The target is the TdcF protein from Oscillibacter, possibly a single domain of it: MKSAWSTPSAPRPSSWIAQVSKSDALGAAWVSGLISQEAGGEVITGTSVAEQTRLILENLKNIVEDMGLTMEHIIKTNIFMRDLKDFNEMDAVYRRYFNSENPPARQCVEAGVWGGLDVEISAVVVLR

The starting binder is a nanobody, numbered sequentially along its chain: EVQLVESGGGLVQAGGSLRLSCVASGISLSDSLMAWYRQPPGNERDWVATIDEEEGYYADSVKGRFTVSRDNAKNTLYLQMNSLEPEDTATYYCWDFEEVIWGQGTLVTVSS

Predicted starting complex, target first:
């Protein structure tokens, strides 16, 4: 039915938030928002938007691969940026993680990001 | 050991041009995502341009004036800076996506 899932290969949120929430009935999983954070929990500040995006997407990759999937199973990304003037910097990095032939749906908006950081990304993954 | 070394900075008058170089050793620049950043005096580091394969991406403030390119035979990344303005005064750094490393920087000073 619905179940929480997590891996130590990526940051794990507090006890009230699942790293991943799976629905067998929908055949999909929702990945919580990732910020610039090491798998062990350390928030990495003082880095560029490109560096934050890289760390976030490496963590997302570790999550989907530990689920037995690939980045091609991601059907939706939600991107939150402190300042959209930095969009092109983020996008240049983002494009290295996805395929232009079958990319996920994407939403990118300006918003405050937890921890005073510049980028946060969440995702939806298909389980098959 | 992977290293990035920037050069080509100096003093130039407004409206002038400079070409910066970033020489890589211990890593091949072929097909690598590389970027230029700059740090104005007393300010945070700003993104300037990224090159992915042959495609360049630019910050709005430099679009049309700056061109990023590379010479794979020389393992060198370039930043051609035209129509320089005093606001372009900064230390310029190159950055490599794969190794997540920075060069030591080259200072560009644009006088009015």
């Amino acid at each position: 039915m619905k179940s929480a899932w997590s891996t130590p290969s990526a940051p794990r949120p507090s006890s009230w938030i699942a790293q991943v929430s799976k629905s067998d009935a929908l055949g999909a999983a929702w990945v919580s928002g990732l910020i610039s954070q090491e798998a062990g929990g350390e928030v990495i500040t003082g880095t560029s938007v490109a560096e934050q995006t890289r760390l976030i997407l490496e963590n997302l990759k570790n999550i989907v691969e530990d689920m037995g999937l690939t980045m091609e199973h991601i059907i939706k990304t939600n991107i939150f940026m402190r300042d959209l003037k930095d969009f092109n910097e983020m996008d240049a990095v983002y494009r290295r993680y996805f395929n232009s032939e079958n990319p996920p749906a994407r939403q990118c908006v300006e918003a405050g990001v937890w921890g005073g950081l510049d980028v946060e990304i969440s995702a939806v993954v298909v389980l098959r | 050991e992977v290293q990035l070394v920037e050069s080509g900075g100096g003093l130039v008058q407004a409206g002038g041009s400079l070409r910066l170089s970033c020489v890589a050793s211990g890593i091949s620049l072929s097909d690598s995502l590389m970027a230029w950043y700059r740090q104005p005096p007393g300010n945070e580091r700003d993104w300037v341009a990224t090159i992915d394969e042959e495609e360049g991406y630019y910050a709005d403030s430099v679009k049309g004036r700056f061109t990023v390119s590379r010479d794979n035979a020389k393992n060198t990344l370039y930043l051609q800076m035209n129509s320089l303005e005093p606001e372009d005064t900064a230390t310029y750094y190159c950055w490599d996506f794969e190794e997540v490393i920075w060069g030591q920087g080259t200072l560009v000073t644009v006088s009015s």

All structures and binding outcomes here are computational estimates, and none has been measured.

The binder's S32, in CDR1, only grazes the target's R96, while its V100, in CDR3, rests against the target's R54. Would you classify S32T/V100E as affinity-enhancing, affinity-reducing or neutral?

Affinity-enhancing, by prediction, and it becomes the working design. E100 stays against R54 and adds a salt bridge, T32 remains peripheral, and the binder's L33 now reaches the target's V93. The new charge pair is the likeliest reason, though the two changes are not tested separately.

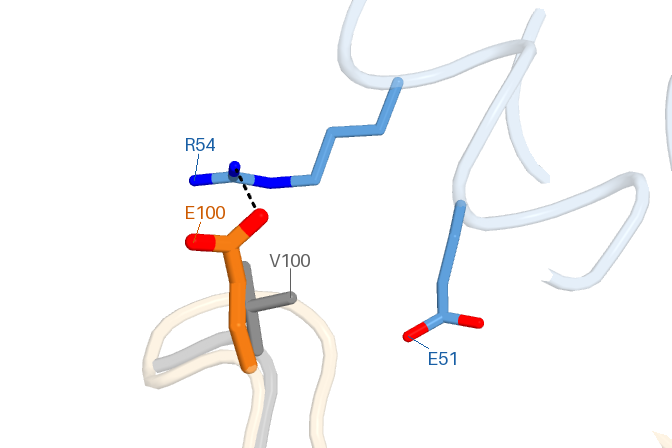
V100E is shown near the target's E51 and R54, with the old side chain gray, the new one orange and target residues blue. Throughout, dashed lines are the polar contacts of just the one model drawn; the description keeps to bonds found in a majority of the models.

W95, in the binder's CDR3, lies against A50 and E51 on a target helix. Is W95Y expected to keep, gain or lose binding?

It is likely to lose a great deal. The model cannot place this variant on the target with confidence, so W95 stays. Tyrosine's smaller ring may cover this patch less well than the broad indole.

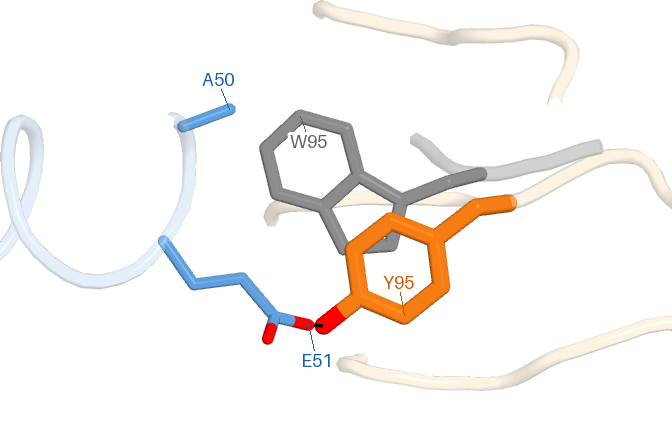
W95Y is shown with the target's A50 and E51.

In CDR2, the binder's T50 sits against the target's A92. Does T50W push affinity up or down?

Down, and steeply, in the prediction. No reliable complex emerges, and T50 is retained. A small residue facing an alanine suggests a close approach, probably with no room for tryptophan.

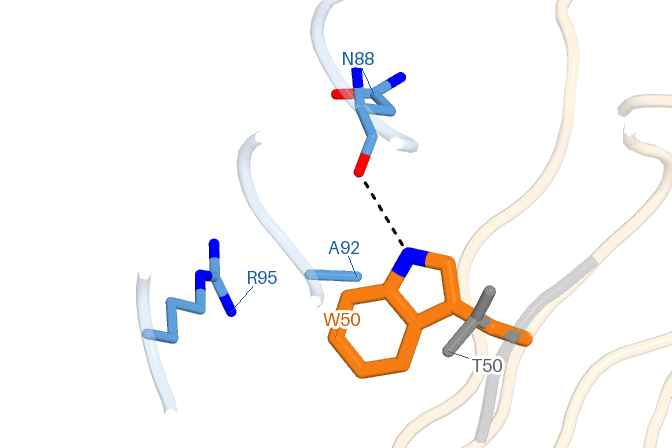
T50W is shown with the target's N88, A92 and R95.

The binder's E100 lies along the target's R54 and pairs with its charge. After E100W, does the binder hold the target more or less avidly?

Far less avidly, the model suggests, and it finds no dependable binding arrangement. Tryptophan can stack on arginine, but here it removes the charge pair and adds bulk, either of which could be costly. The working design keeps E100.

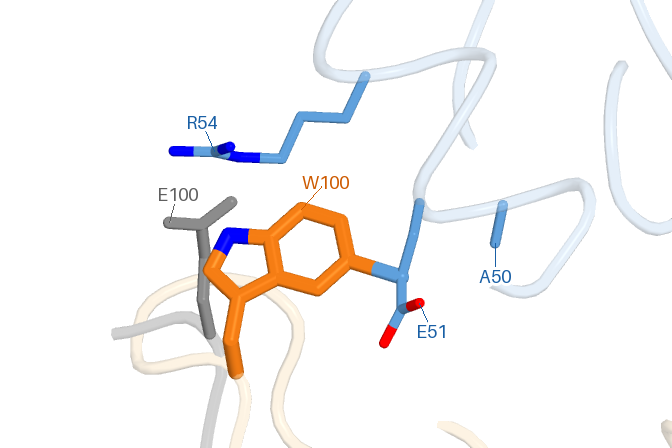
E100W is shown with the target's A50, E51 and R54.

Y57, in the binder's CDR2, touches the target's A92 and R95 and forms a hydrogen bond to R95. Is Y57F enhancing, reducing or neutral for affinity?

It is predicted to be enhancing and is carried forward. F57 gives up the hydrogen bond but still covers both residues, so the ring appears to be what matters. A hydroxyl must shed water to enter an interface, and this one may not have repaid that cost.

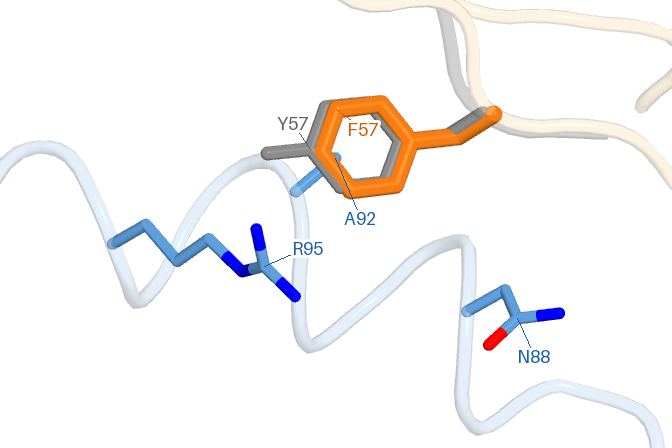
Y57F is shown with the target's N88, A92 and R95.

The binder's E55, in CDR2, forms a salt bridge with the target's R95. Its F97, in CDR3, contacts the target's R54, V93, R96 and Y97, with a backbone hydrogen bond to R54. Should we expect E55N/F97Q to keep, gain or lose binding?

A large loss is predicted, and the variant is set aside. N55 makes no lasting contact, and Q97 holds only R54, backbone bond included. The target's R96 trades the binder's D52 for E53 as a salt-bridge partner, and the binder's L33 picks up the target's A92. Losing either the charge pair with R95 or the hydrophobic cover at position 97 could explain the result.

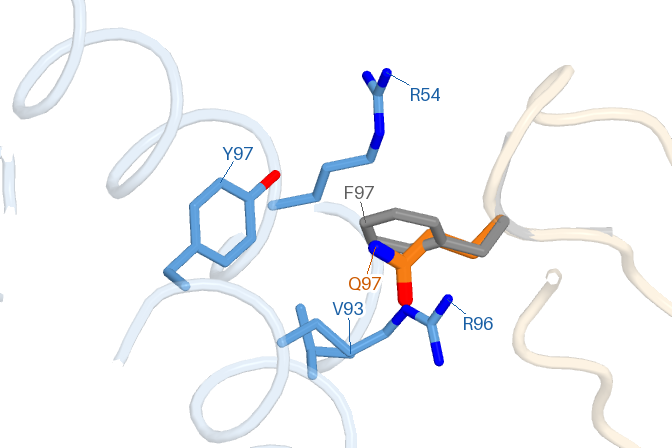
F97Q is shown with the target's R54, V93, R96 and Y97.

The binder's E55, E98 and E100 form salt bridges with the target's R95, R96 and R54, respectively. Which way does E55Y/E98V/E100Y move affinity?

Sharply down, by computation, with no trustworthy placement on the target. The glutamates stay. Removing so much negative charge opposite an arginine-rich surface is a plausible cause, but we cannot divide the blame among the changes.

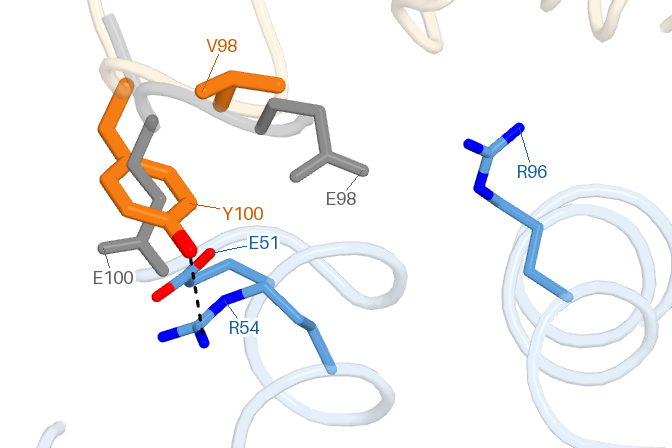
E100Y and E98V are shown with the target's E51, R54 and R96.

D52, in the binder's CDR2, makes a salt bridge with the target's R96. With D52N, is binding more or less avid?

Much less avid in the model, which fails to settle on a convincing complex, so D52 is kept. Asparagine has nearly the same shape as aspartate, which suggests that, in this working design, the negative charge near R96 is important.

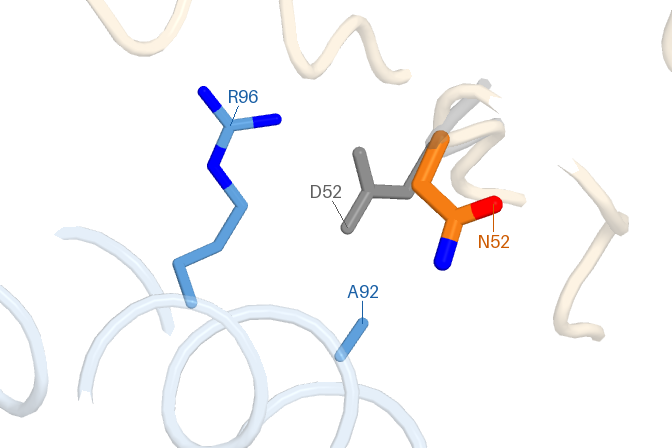
D52N is shown with the target's A92 and R96.

The binder's W95 covers the target's A50 and E51, while its F97 lies among the target's R54, V93, R96 and Y97. How would you classify the effect of W95Y/F97W on affinity?

It is predicted to be strongly reducing, and neither change is adopted. Y95 touches E51 and hydrogen-bonds to it but leaves A50. W97 retains R54 and V93 while losing the target's R96 and Y97. Since W95Y already fared badly alone, we learn only that F97W does not rescue it.

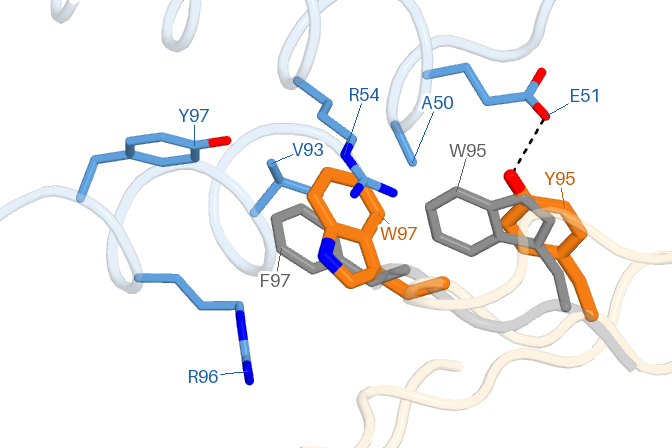
F97W and W95Y are shown with the target's A50, E51, R54, V93, R96 and Y97.

Consider the binder's F97 by itself, with its ring in that same cluster and its backbone bonded to the target's R54. Will F97M keep, gain or lose binding?

It is likely to gain, according to the model, and M97 enters the working design. It touches the target's R54, V93 and R96, without the Y97 contact or the backbone bond, and the binder's D52 now also presses against R96. The contacts alone do not explain the gain, but a flexible hydrophobic chain may fit between the arginines more comfortably than a rigid ring.

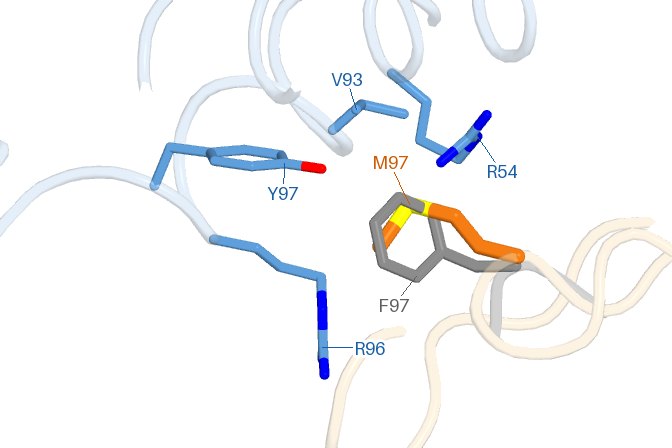
F97M is shown with the target's R54, V93, R96 and Y97.

In the binder's CDR1, L29 has no regular contact with the target and T32 just brushes the target's R96. In CDR2, D52 lies against R96 in a salt bridge. Does L29I/T32D/D52N send affinity up or down?

Up, in the prediction, and all three changes are carried forward. N52 stays against R96 and forms hydrogen bonds to it and to the backbone of the target's A92. I29 makes no steady contact, D32 is still marginal, and the binder's W102 loses its hydrogen bond to the target's E51.

Recall that D52N alone fared very badly. Perhaps D32 restores negative charge near R96, freeing position 52 for hydrogen bonding. However, I29 and M97 are also new since that attempt, so no single change can take the credit.

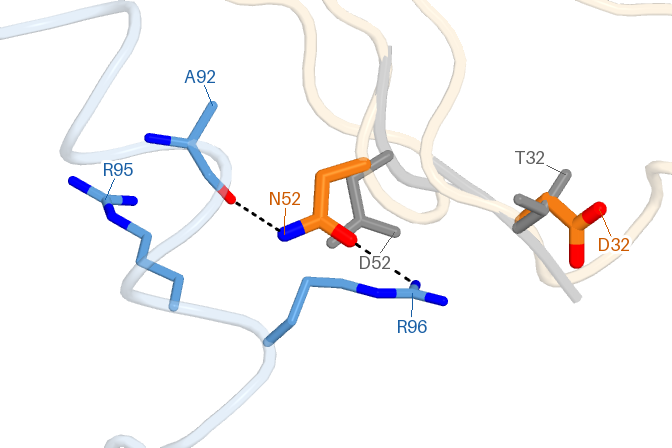
D52N and T32D are shown with the target's A92, R95 and R96.

The binder's D32 skims the target's R96, its neighbor L33 touches V93 and R96, and Y58, in CDR2, grazes the target's N88. After D32N/L33V/Y58F, does the binder bind more or less avidly?

Less avidly, the prediction says, so the working design stands. N32 and F58 remain marginal, the shorter V33 keeps R96 but no longer reaches V93, and the binder's N52 loses its hydrogen bond to R96. Reduced hydrophobic contact and the missing charge are both reasonable suspects.

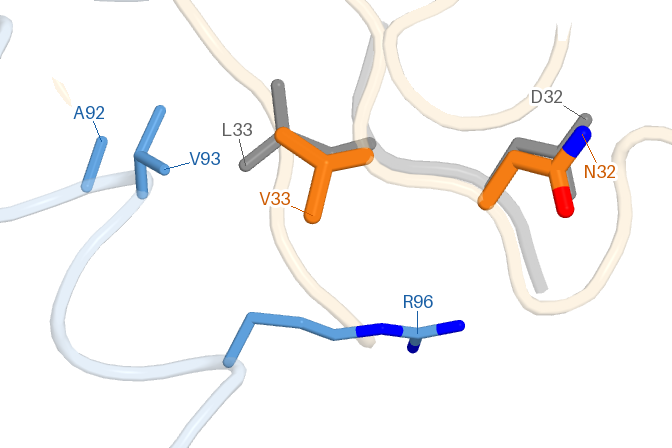
L33V and D32N are shown with the target's A92, V93 and R96.

E98, in the binder's CDR3, pairs with the target's R96. Would you call E98D affinity-enhancing, affinity-reducing or neutral?

About neutral, as computed, and E98 stays. The shorter D98 preserves the salt bridge, although hydrogen bonds drop out from the binder's D31 backbone to R96 and from its N52 to the target's A92 and R96. Charge seems to matter more here than chain length or those particular bonds.

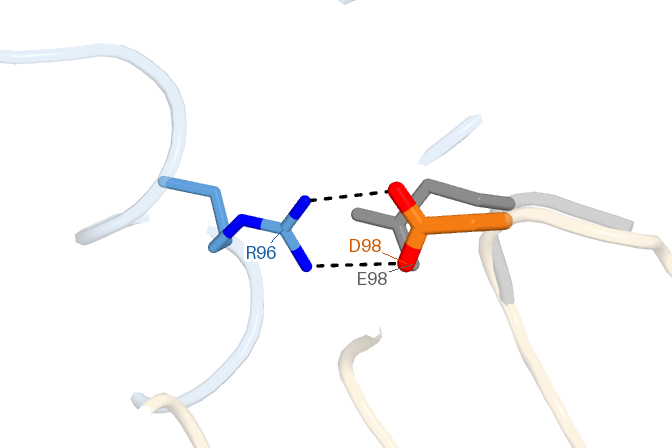
E98D is shown with the target's R96.

The binder's G56, in CDR2, has no persistent contact with the target. Is G56T likely to keep, gain or lose binding?

It is expected to keep about the same binding, and it is not adopted. T56 does not engage the target either, which probably explains the tolerance. The binder's N52 loses its bond to the target's A92 backbone, again at little apparent cost.

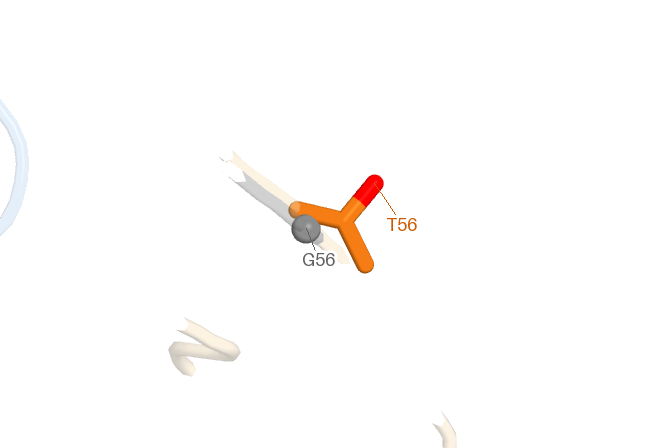
G56T is shown, with no target residue close enough to be drawn.

Return to the binder's D32, at the fringe of the target's R96. Does D32F raise or lower affinity?

It lowers the predicted affinity, so D32 remains. F32 makes only the same glancing contact. Direct contacts therefore offer no explanation, but the ring may add exposed hydrophobic surface while removing a longer-range attraction to R96.

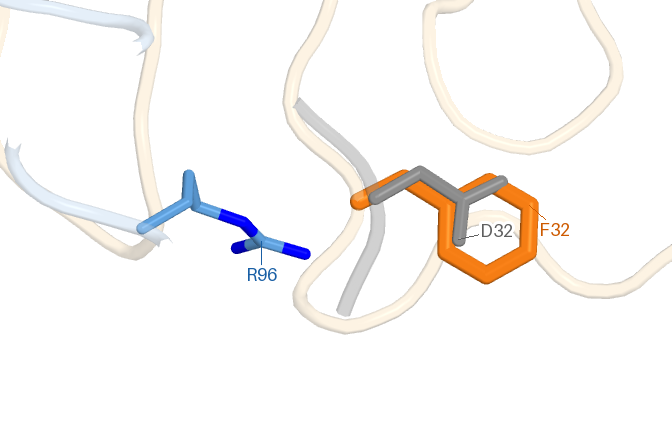
D32F is shown with the target's R96.

With that same aspartate lightly touching the target's R96, does D32R make binding more or less avid?

Far less avid, by prediction, and the variant is dropped. R32 also hardly meets R96, so repulsion at a distance is the likely cause. In this background, aspartate does best, uncharged phenylalanine worse and arginine much worse, an order consistent with electrostatics.

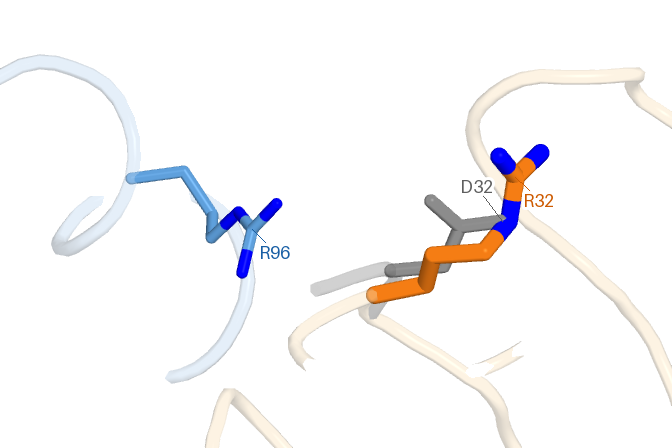
D32R is shown with the target's R96.

The best design overall carries L29I/S32D/D52N/Y57F/F97M/V100E relative to the start. It is predicted to bind far better than the starting nanobody, with a confidently modelled interface.

Its sequence is: EVQLVESGGGLVQAGGSLRLSCVASGISISDDLMAWYRQPPGNERDWVATINEEEGFYADSVKGRFTVSRDNAKNTLYLQMNSLEPEDTATYYCWDMEEEIWGQGTLVTVSS

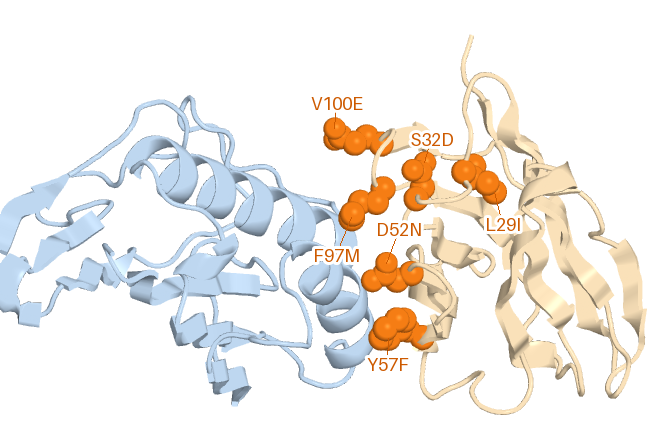
The final complex is shown with the target pale blue, the binder pale orange and the side chains that differ from the start as orange spheres.

What, then, does this target want from a binder? The predictions favor negative charge facing its helical arginines: binder E100 for R54, E55 for R95, and either acid at position 98 for R96. They also favor aspartate at binder position 32, near R96. Asparagine at 52 succeeds in the company of I29, D32 and M97, so the charge there should not be removed without regard to its surroundings.

Among these charges, the models favor nonpolar surfaces of suitable size: the binder's W95 over the target's A50 and E51, flexible M97 against R54 and V93, L33 reaching V93 and R96, small T50 at A92, and the F57 ring over A92 and R95. The binder's framework adds Y37, hydrogen-bonded to the target's S48 and E89, W47 against N88 and E89, and W102 against E51, though none of these was varied.

The predictions argue against tryptophan at binder positions 50 or 100, tyrosine at 95, phenylalanine or especially arginine at 32, and stripping away the acids that face the target's arginines. Individual hydrogen bonds often appear expendable, while complementary charge and a close fit seem to count for more.